Mutations in a nanobody designed against a colicin D domain-containing protein

A helical glutamate, flanked by other acidic residues and bordered by a hydrophobic patch, marked the chosen site on this colicin D domain-containing protein from Enterobacterales. All structures and binding changes described here came from computation, not experiment.

Target: VIFVISDTKKNRETLTKFRDAIEEHLSDKDTVEKGTYRREKGSKVYFNPNTMNVVIIKSNGEFLSGWKINPDADNGRIYLETGEL

Starting nanobody: EVQLVESGGGLVEAGGSLRLSCVASGLDFDERAMAWFRQVPGQEREFVSHILPSGKKTYYADSVKGRFTISRDNAKNAMYLQMNELKPDDTAVYYCAARSGYSLRIIYPENYAFWGQGTQVTVSS

This is the structural model for those sequences.
């Protein structure tokens, strides 16, 4: 199952599925706070090593962004090794 | 104004059942994960159960797994807790709670912004 979220649709069911995915990621016992996101001061980076998804939450608790880390790309490998996004 | 109103509490013999309800107003209910917590006087609020916005995935404290079932009806802005095989240790005030934003871990009361007034559940032996 892909954690690829499109929030451009105004359909309430699609938005509910999107919100479910964020909450499920954050509720998973294996999700940990890992690394930093320099483009948003005070944000938190939450990574799940089983799904490879990362979710960025603003300091005010709002969702900022999320995507699947690609361990075969240089930037994905650097994040996995150092936490830098 | 956001309001969460619990109902359905009462006195029940051990082994019995109760069904709690929480009706919400003043918020977009279907956008939010919801939870039940409980509290015994003099103790911290204890996590009981959590349900995702769609209702499709649920989470339970170990002490209630298999006995309690959380559900929601987004058309009615309502959340429910079916409590079966009740034990004296389940005696508490039960609160419904709604998330304000996203944070790691669902068991901490500080991760919920909106709270009901609570409904008392008393289980006699």

Numbering is sequential along each chain rather than by antibody convention. All mutations were in the binder, and each variant was compared with the parent, the best design up to that point.

S54P+L104M replaced CDR2 Ser54, hydrogen-bonded to target Asp20, and CDR3 Leu104, which lay against target Leu26, Thr31 and Tyr46. The pair was expected to weaken binding. Methionine kept leucine's partners, but proline, with neither hydroxyl nor backbone NH, lost Asp20, and nearby packing loosened. The missing hydrogen bonds were the likelier cause.

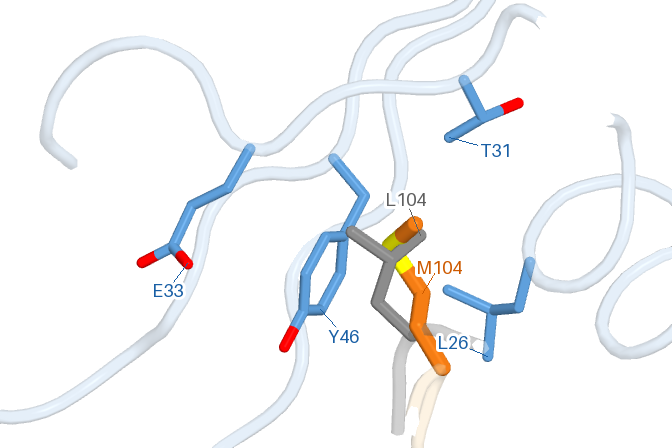
L104M beside target Leu26, Thr31 and Tyr46, with the old side chain gray, the new one orange and target residues blue. Throughout, dashed lines are the polar contacts of just the one model drawn; the description keeps to bonds found in a majority of the models.

P53V+S103Y+R105N changed CDR2 Pro53, resting on target Asp20, and two CDR3 residues that grazed target Leu26. Predicted binding stayed about level, and the parent was retained. Val53 met target Thr16 and gave Asp20 a backbone hydrogen bond, Asn105 bonded to Leu26 backbone to backbone, and Tyr103 remained peripheral.

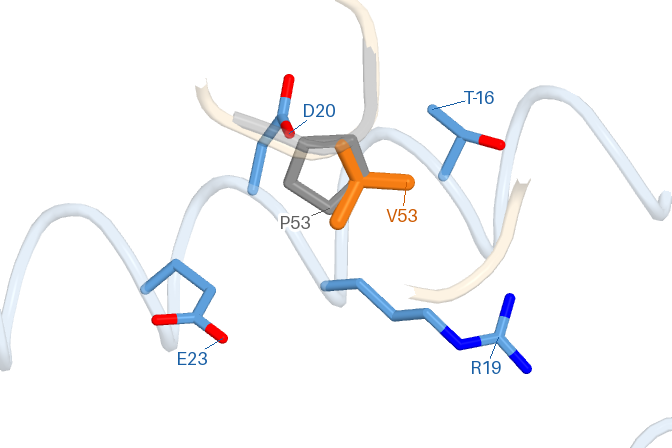
P53V with target Thr16, Arg19, Asp20 and Glu23.

E31D+P53A+Y102F altered Pro53, the CDR1 glutamate paired with target Arg19, and CDR3 Tyr102, nestled among target Ile22, Glu23, Leu26, Ile57 and Phe63. This variant was a weaker predicted binder. Phe102 preserved the ring's contacts and Ala53 hydrogen-bonded to Asp20 through its backbone. The shorter Asp31 switched its salt bridge to target Arg12, possibly a poor exchange.

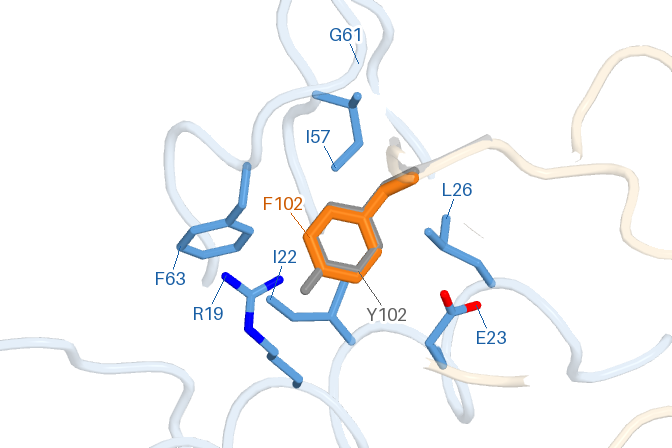
Y102F among target Ile22, Leu26, Ile57 and Phe63.

D30Y+Y59S replaced CDR1 Asp30, salt-bridged to target Arg12, and CDR2 Tyr59, which leaned on target Ser27. Computed binding was tentatively reduced. Tyr30 only brushed target Arg19 and Ser59 made no lasting contact, so either change could have contributed.

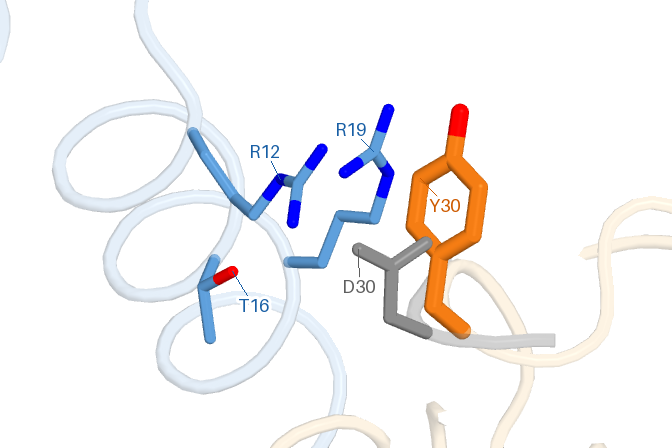
D30Y near target Arg12, Thr16 and Arg19.

K56E+Y102F+S103R changed CDR2 Lys56, which had no stable partner, together with Tyr102 in the hydrophobic patch and Ser103 at its rim. The model expected improved binding, and this variant became the parent. Phe102 kept the ring's packing and backbone bond to target Gly61, suggesting that the hydroxyl was dispensable. Arg103 skimmed target Leu26 and Gly61, while binder Asp30 gained a backbone hydrogen bond to target Thr16. Glu56 sat near the like-charged target Asp20, and no single mutation clearly explained the gain.

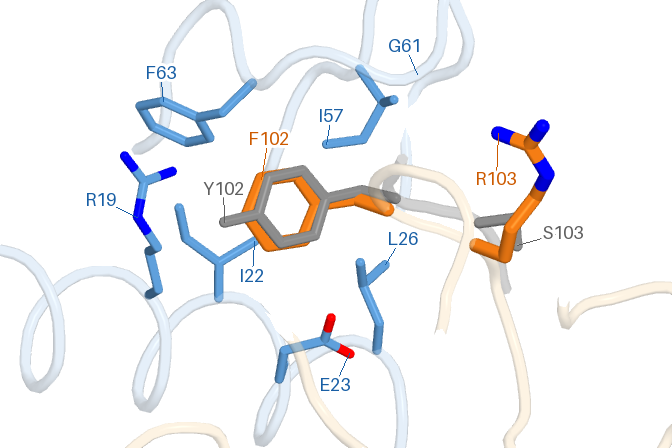
Y102F and S103R with target Ile22, Leu26, Ile57, Gly61 and Phe63.

D30T+E56N+L104N altered Asp30, now bonded to target Thr16, Glu56 beside target Asp20, and Leu104 on the hydrophobic surface. Binding was expected to be much weaker. Asn104 retained only target Tyr46, Thr30 scarcely reached Thr16, Asn56 made no stable contact, and binder Arg105 lost a bond to the target Thr31 backbone. A polar amide probably suited leucine's nonpolar niche poorly.

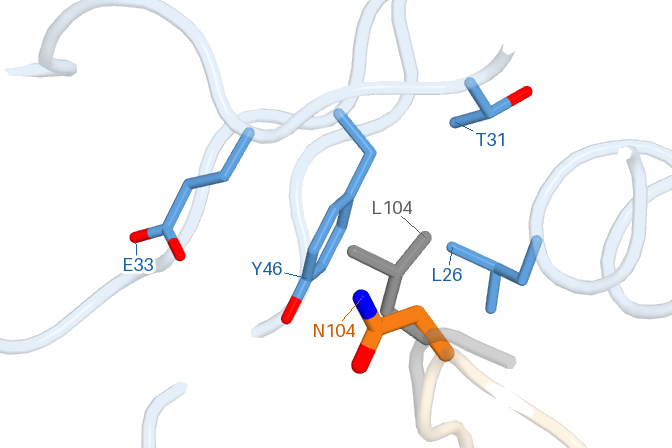
L104N with target Leu26, Thr31 and Tyr46.

L52M+P53E changed adjacent CDR2 residues that together covered target Arg19, Asp20, Glu23 and Glu24. Predicted binding fell sharply. No reliable pose emerged, leaving the contacts unknown, although a new carboxylate might have been repelled by this acidic helix face.

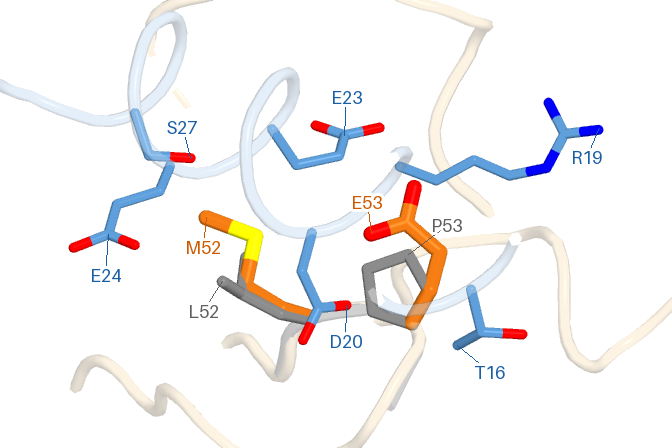
L52M and P53E overlaid on the parent's pose, near target Asp20, Glu23 and Glu24.

R103F+L104R exchanged the peripheral Arg103 and the Leu104 seated against target Leu26, Thr31 and Tyr46. The variant was a far weaker predicted binder. It could not be placed with confidence; forcing a charge into the leucine's niche was one plausible cause.

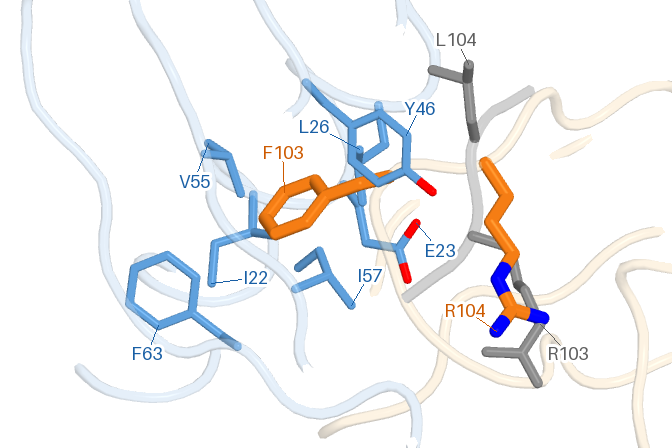
R103F and L104R overlaid on the parent's pose, near target Leu26, Tyr46 and Phe63.

D28T+P53A replaced CDR1 Asp28, which lacked a stable contact, and Pro53 on the target helix. Computed binding was tentatively unchanged, and neither mutation was adopted. Thr28 stayed unengaged, and binder Glu56 no longer crowded target Asp20. Ala53 again offered Asp20 a backbone hydrogen bond, perhaps offsetting the lost proline packing.

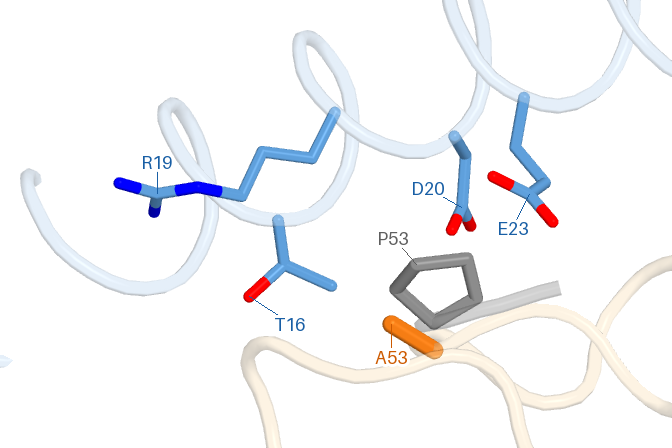
P53A with target Thr16, Arg19, Asp20 and Glu23.

D28T+A113G paired the same CDR1 mutation with one in CDR3, where Ala113 likewise had no lasting target contact. The model expected improved binding, and both mutations were carried forward. Thr28 just reached target Arg12 and Gly113 remained unengaged, so their contacts did not explain the result. Glycine may have eased the loop's conformation, but it was never tested alone.

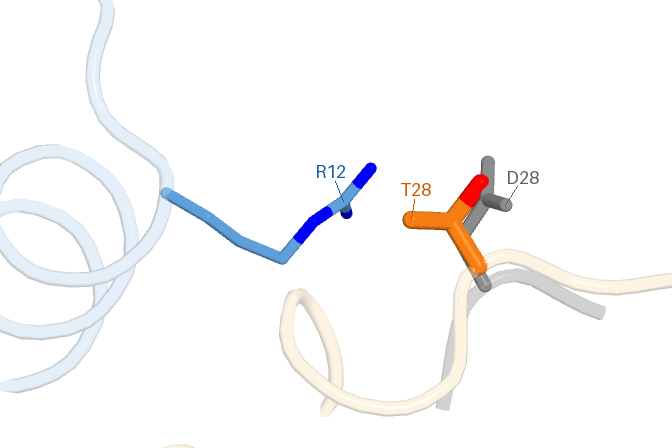
D28T near target Arg12.

R32Y+R103K+I107D changed CDR1 Arg32 and CDR3 Ile107, neither stably touching the target, and Arg103 at the rim. These mutations were predicted to weaken binding. Lys103 grazed only target Leu26, and Tyr32 and Asp107 found no partners. Binder Asp30 lost its bond to target Thr16 and binder Arg105 those to the target Asp28 and Thr31 backbone, suggesting an indirect disturbance of the loops.

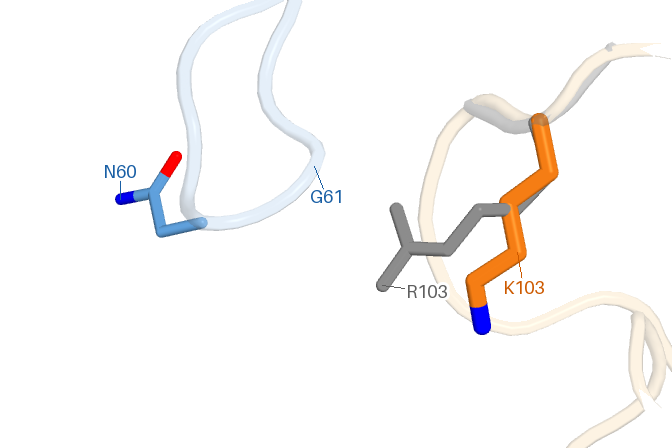
R103K near target Asn60 and Gly61.

D30N+L52F+Y59N altered Asp30, bound to target Arg12 and Thr16, Leu52 on the acidic helix face, and Tyr59 at target Ser27. Predicted binding was essentially flat, and the parent stood. Phe52 kept leucine's partners, while both asparagines gave up their predecessors' interactions. New hydrogen bonds from binder His50 to target Glu23 and binder Arg105 to the target Lys29 backbone may have compensated.

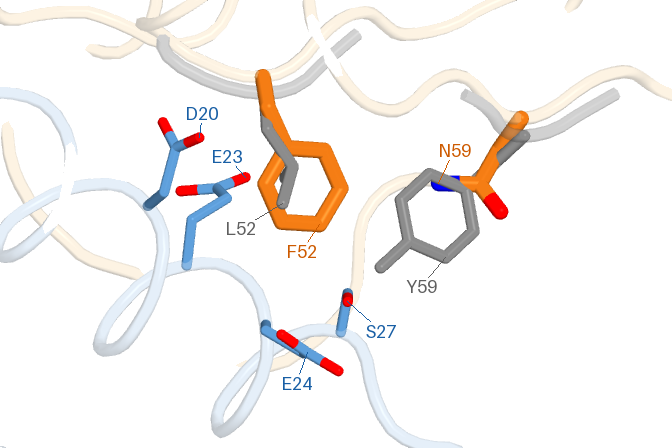
L52F and Y59N with target Asp20, Glu23, Glu24 and Ser27.

S54N+R105K conservatively replaced Ser54, bonded to target Asp20, and Arg105, bonded to the backbone of target Leu26, Asp28 and Thr31. The variant was a much weaker predicted binder. Asn54 still held Asp20, although binder residues 30, 52 and 53 lost contacts. Lys105 kept only the backbone link to Leu26, probably because one amine could not span the loop as a guanidinium did.

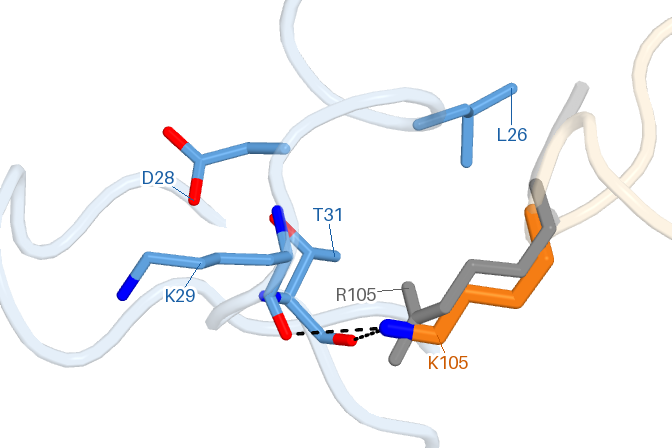
R105K with target Leu26, Asp28, Lys29 and Thr31.

E56N+F102Q changed Glu56, by now salt-bridged to target Lys17, and Phe102 in the hydrophobic patch. Computed binding appeared greatly reduced. The salt bridge vanished, and Gln102 retained target Ile57 and Gly61 but lost Arg19, Ile22, Glu23, Leu26 and Phe63. A flexible amide was probably a poor substitute for the ring.

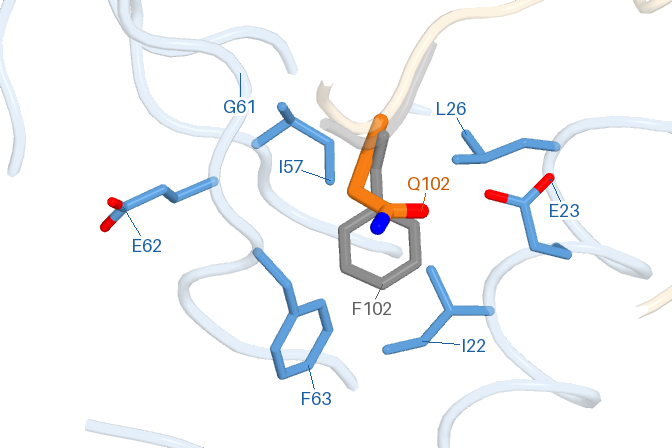
F102Q among target Ile22, Leu26, Ile57, Gly61 and Phe63.

P53K+R99K+F102M replaced Pro53 on the helix, Phe102 in the patch and CDR3 Arg99, the salt-bridge partner of target Glu23. The model expected severely diminished binding. No trustworthy pose was found, and with several central positions changed together, the cause could not be assigned.

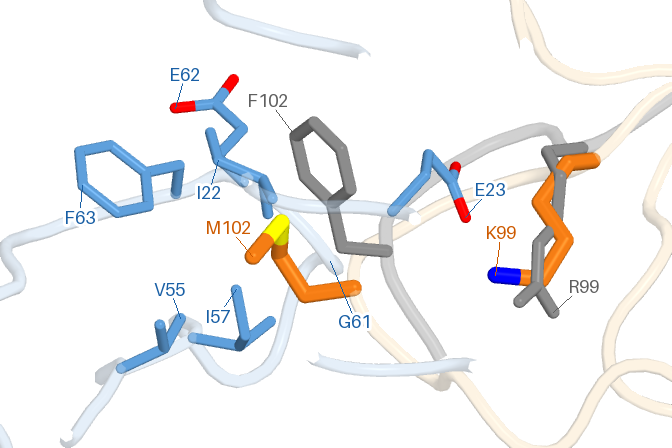
F102M and R99K overlaid on the parent's pose, near target Ile22, Glu23, Ile57 and Phe63.

F102L+R103N changed the ring in the patch and the arginine skimming target Leu26 and Gly61. Binding was predicted to be far weaker. Leu102 kept most of the ring's partners except target Arg19, and Asn103 stayed marginal, but binder Asp30 and Arg105 lost hydrogen bonds. Leucine may have filled the patch less well, unsettling the pose, though R103N could also have contributed.

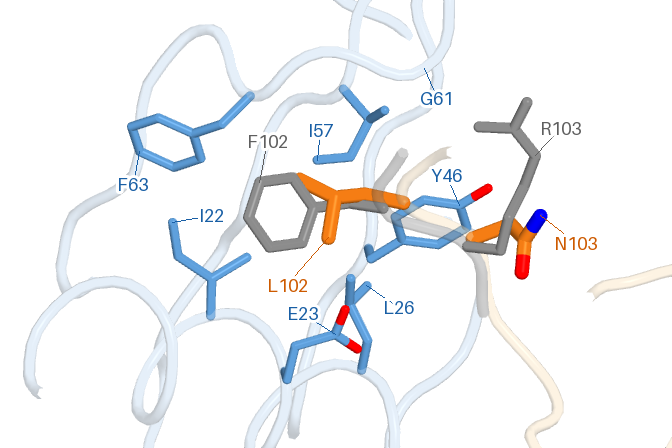
F102L and R103N with target Ile22, Leu26, Tyr46, Ile57 and Phe63.

The best design overall carried D28T+K56E+Y102F+S103R+A113G. Its predicted binding was far better than that of the starting nanobody, and its interface was modelled with moderate confidence.

Final nanobody: EVQLVESGGGLVEAGGSLRLSCVASGLTFDERAMAWFRQVPGQEREFVSHILPSGEKTYYADSVKGRFTISRDNAKNAMYLQMNELKPDDTAVYYCAARSGFRLRIIYPENYGFWGQGTQVTVSS

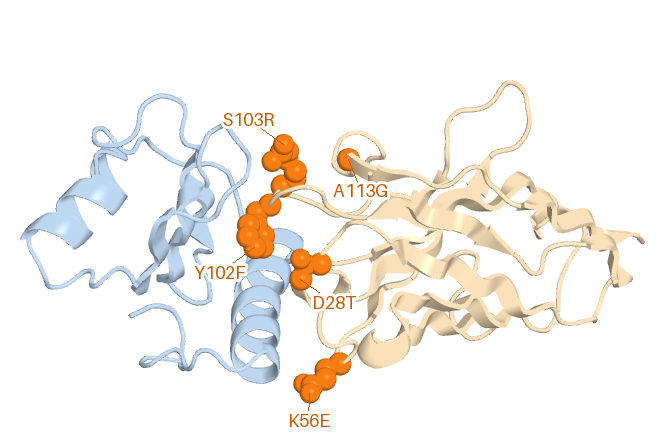
The final complex, with the target pale blue, the binder pale orange and side chains differing from the start as orange spheres.

Although mutations were always tested in groups, the predictions favored an aromatic ring at binder position 102, against target Ile22, Leu26, Ile57 and Phe63, and leucine at 104, against target Leu26, Thr31 and Tyr46. Around this core they favored binder Arg99 paired with target Glu23, Ser54 bonded to target Asp20, and Arg105 reaching the backbone of the target loop. Binder Glu31 and Lys57 faced the oppositely charged target Arg19 and Glu24. Position 52 accommodated leucine or phenylalanine and position 53 small nonpolar residues, while the contacts of binder Asp30 and Tyr59 seemed replaceable. The predictions argued against nonaromatic residues at 102, polar or charged ones at 104, charges at 53, proline or asparagine at 54, and treating lysine as interchangeable with arginine.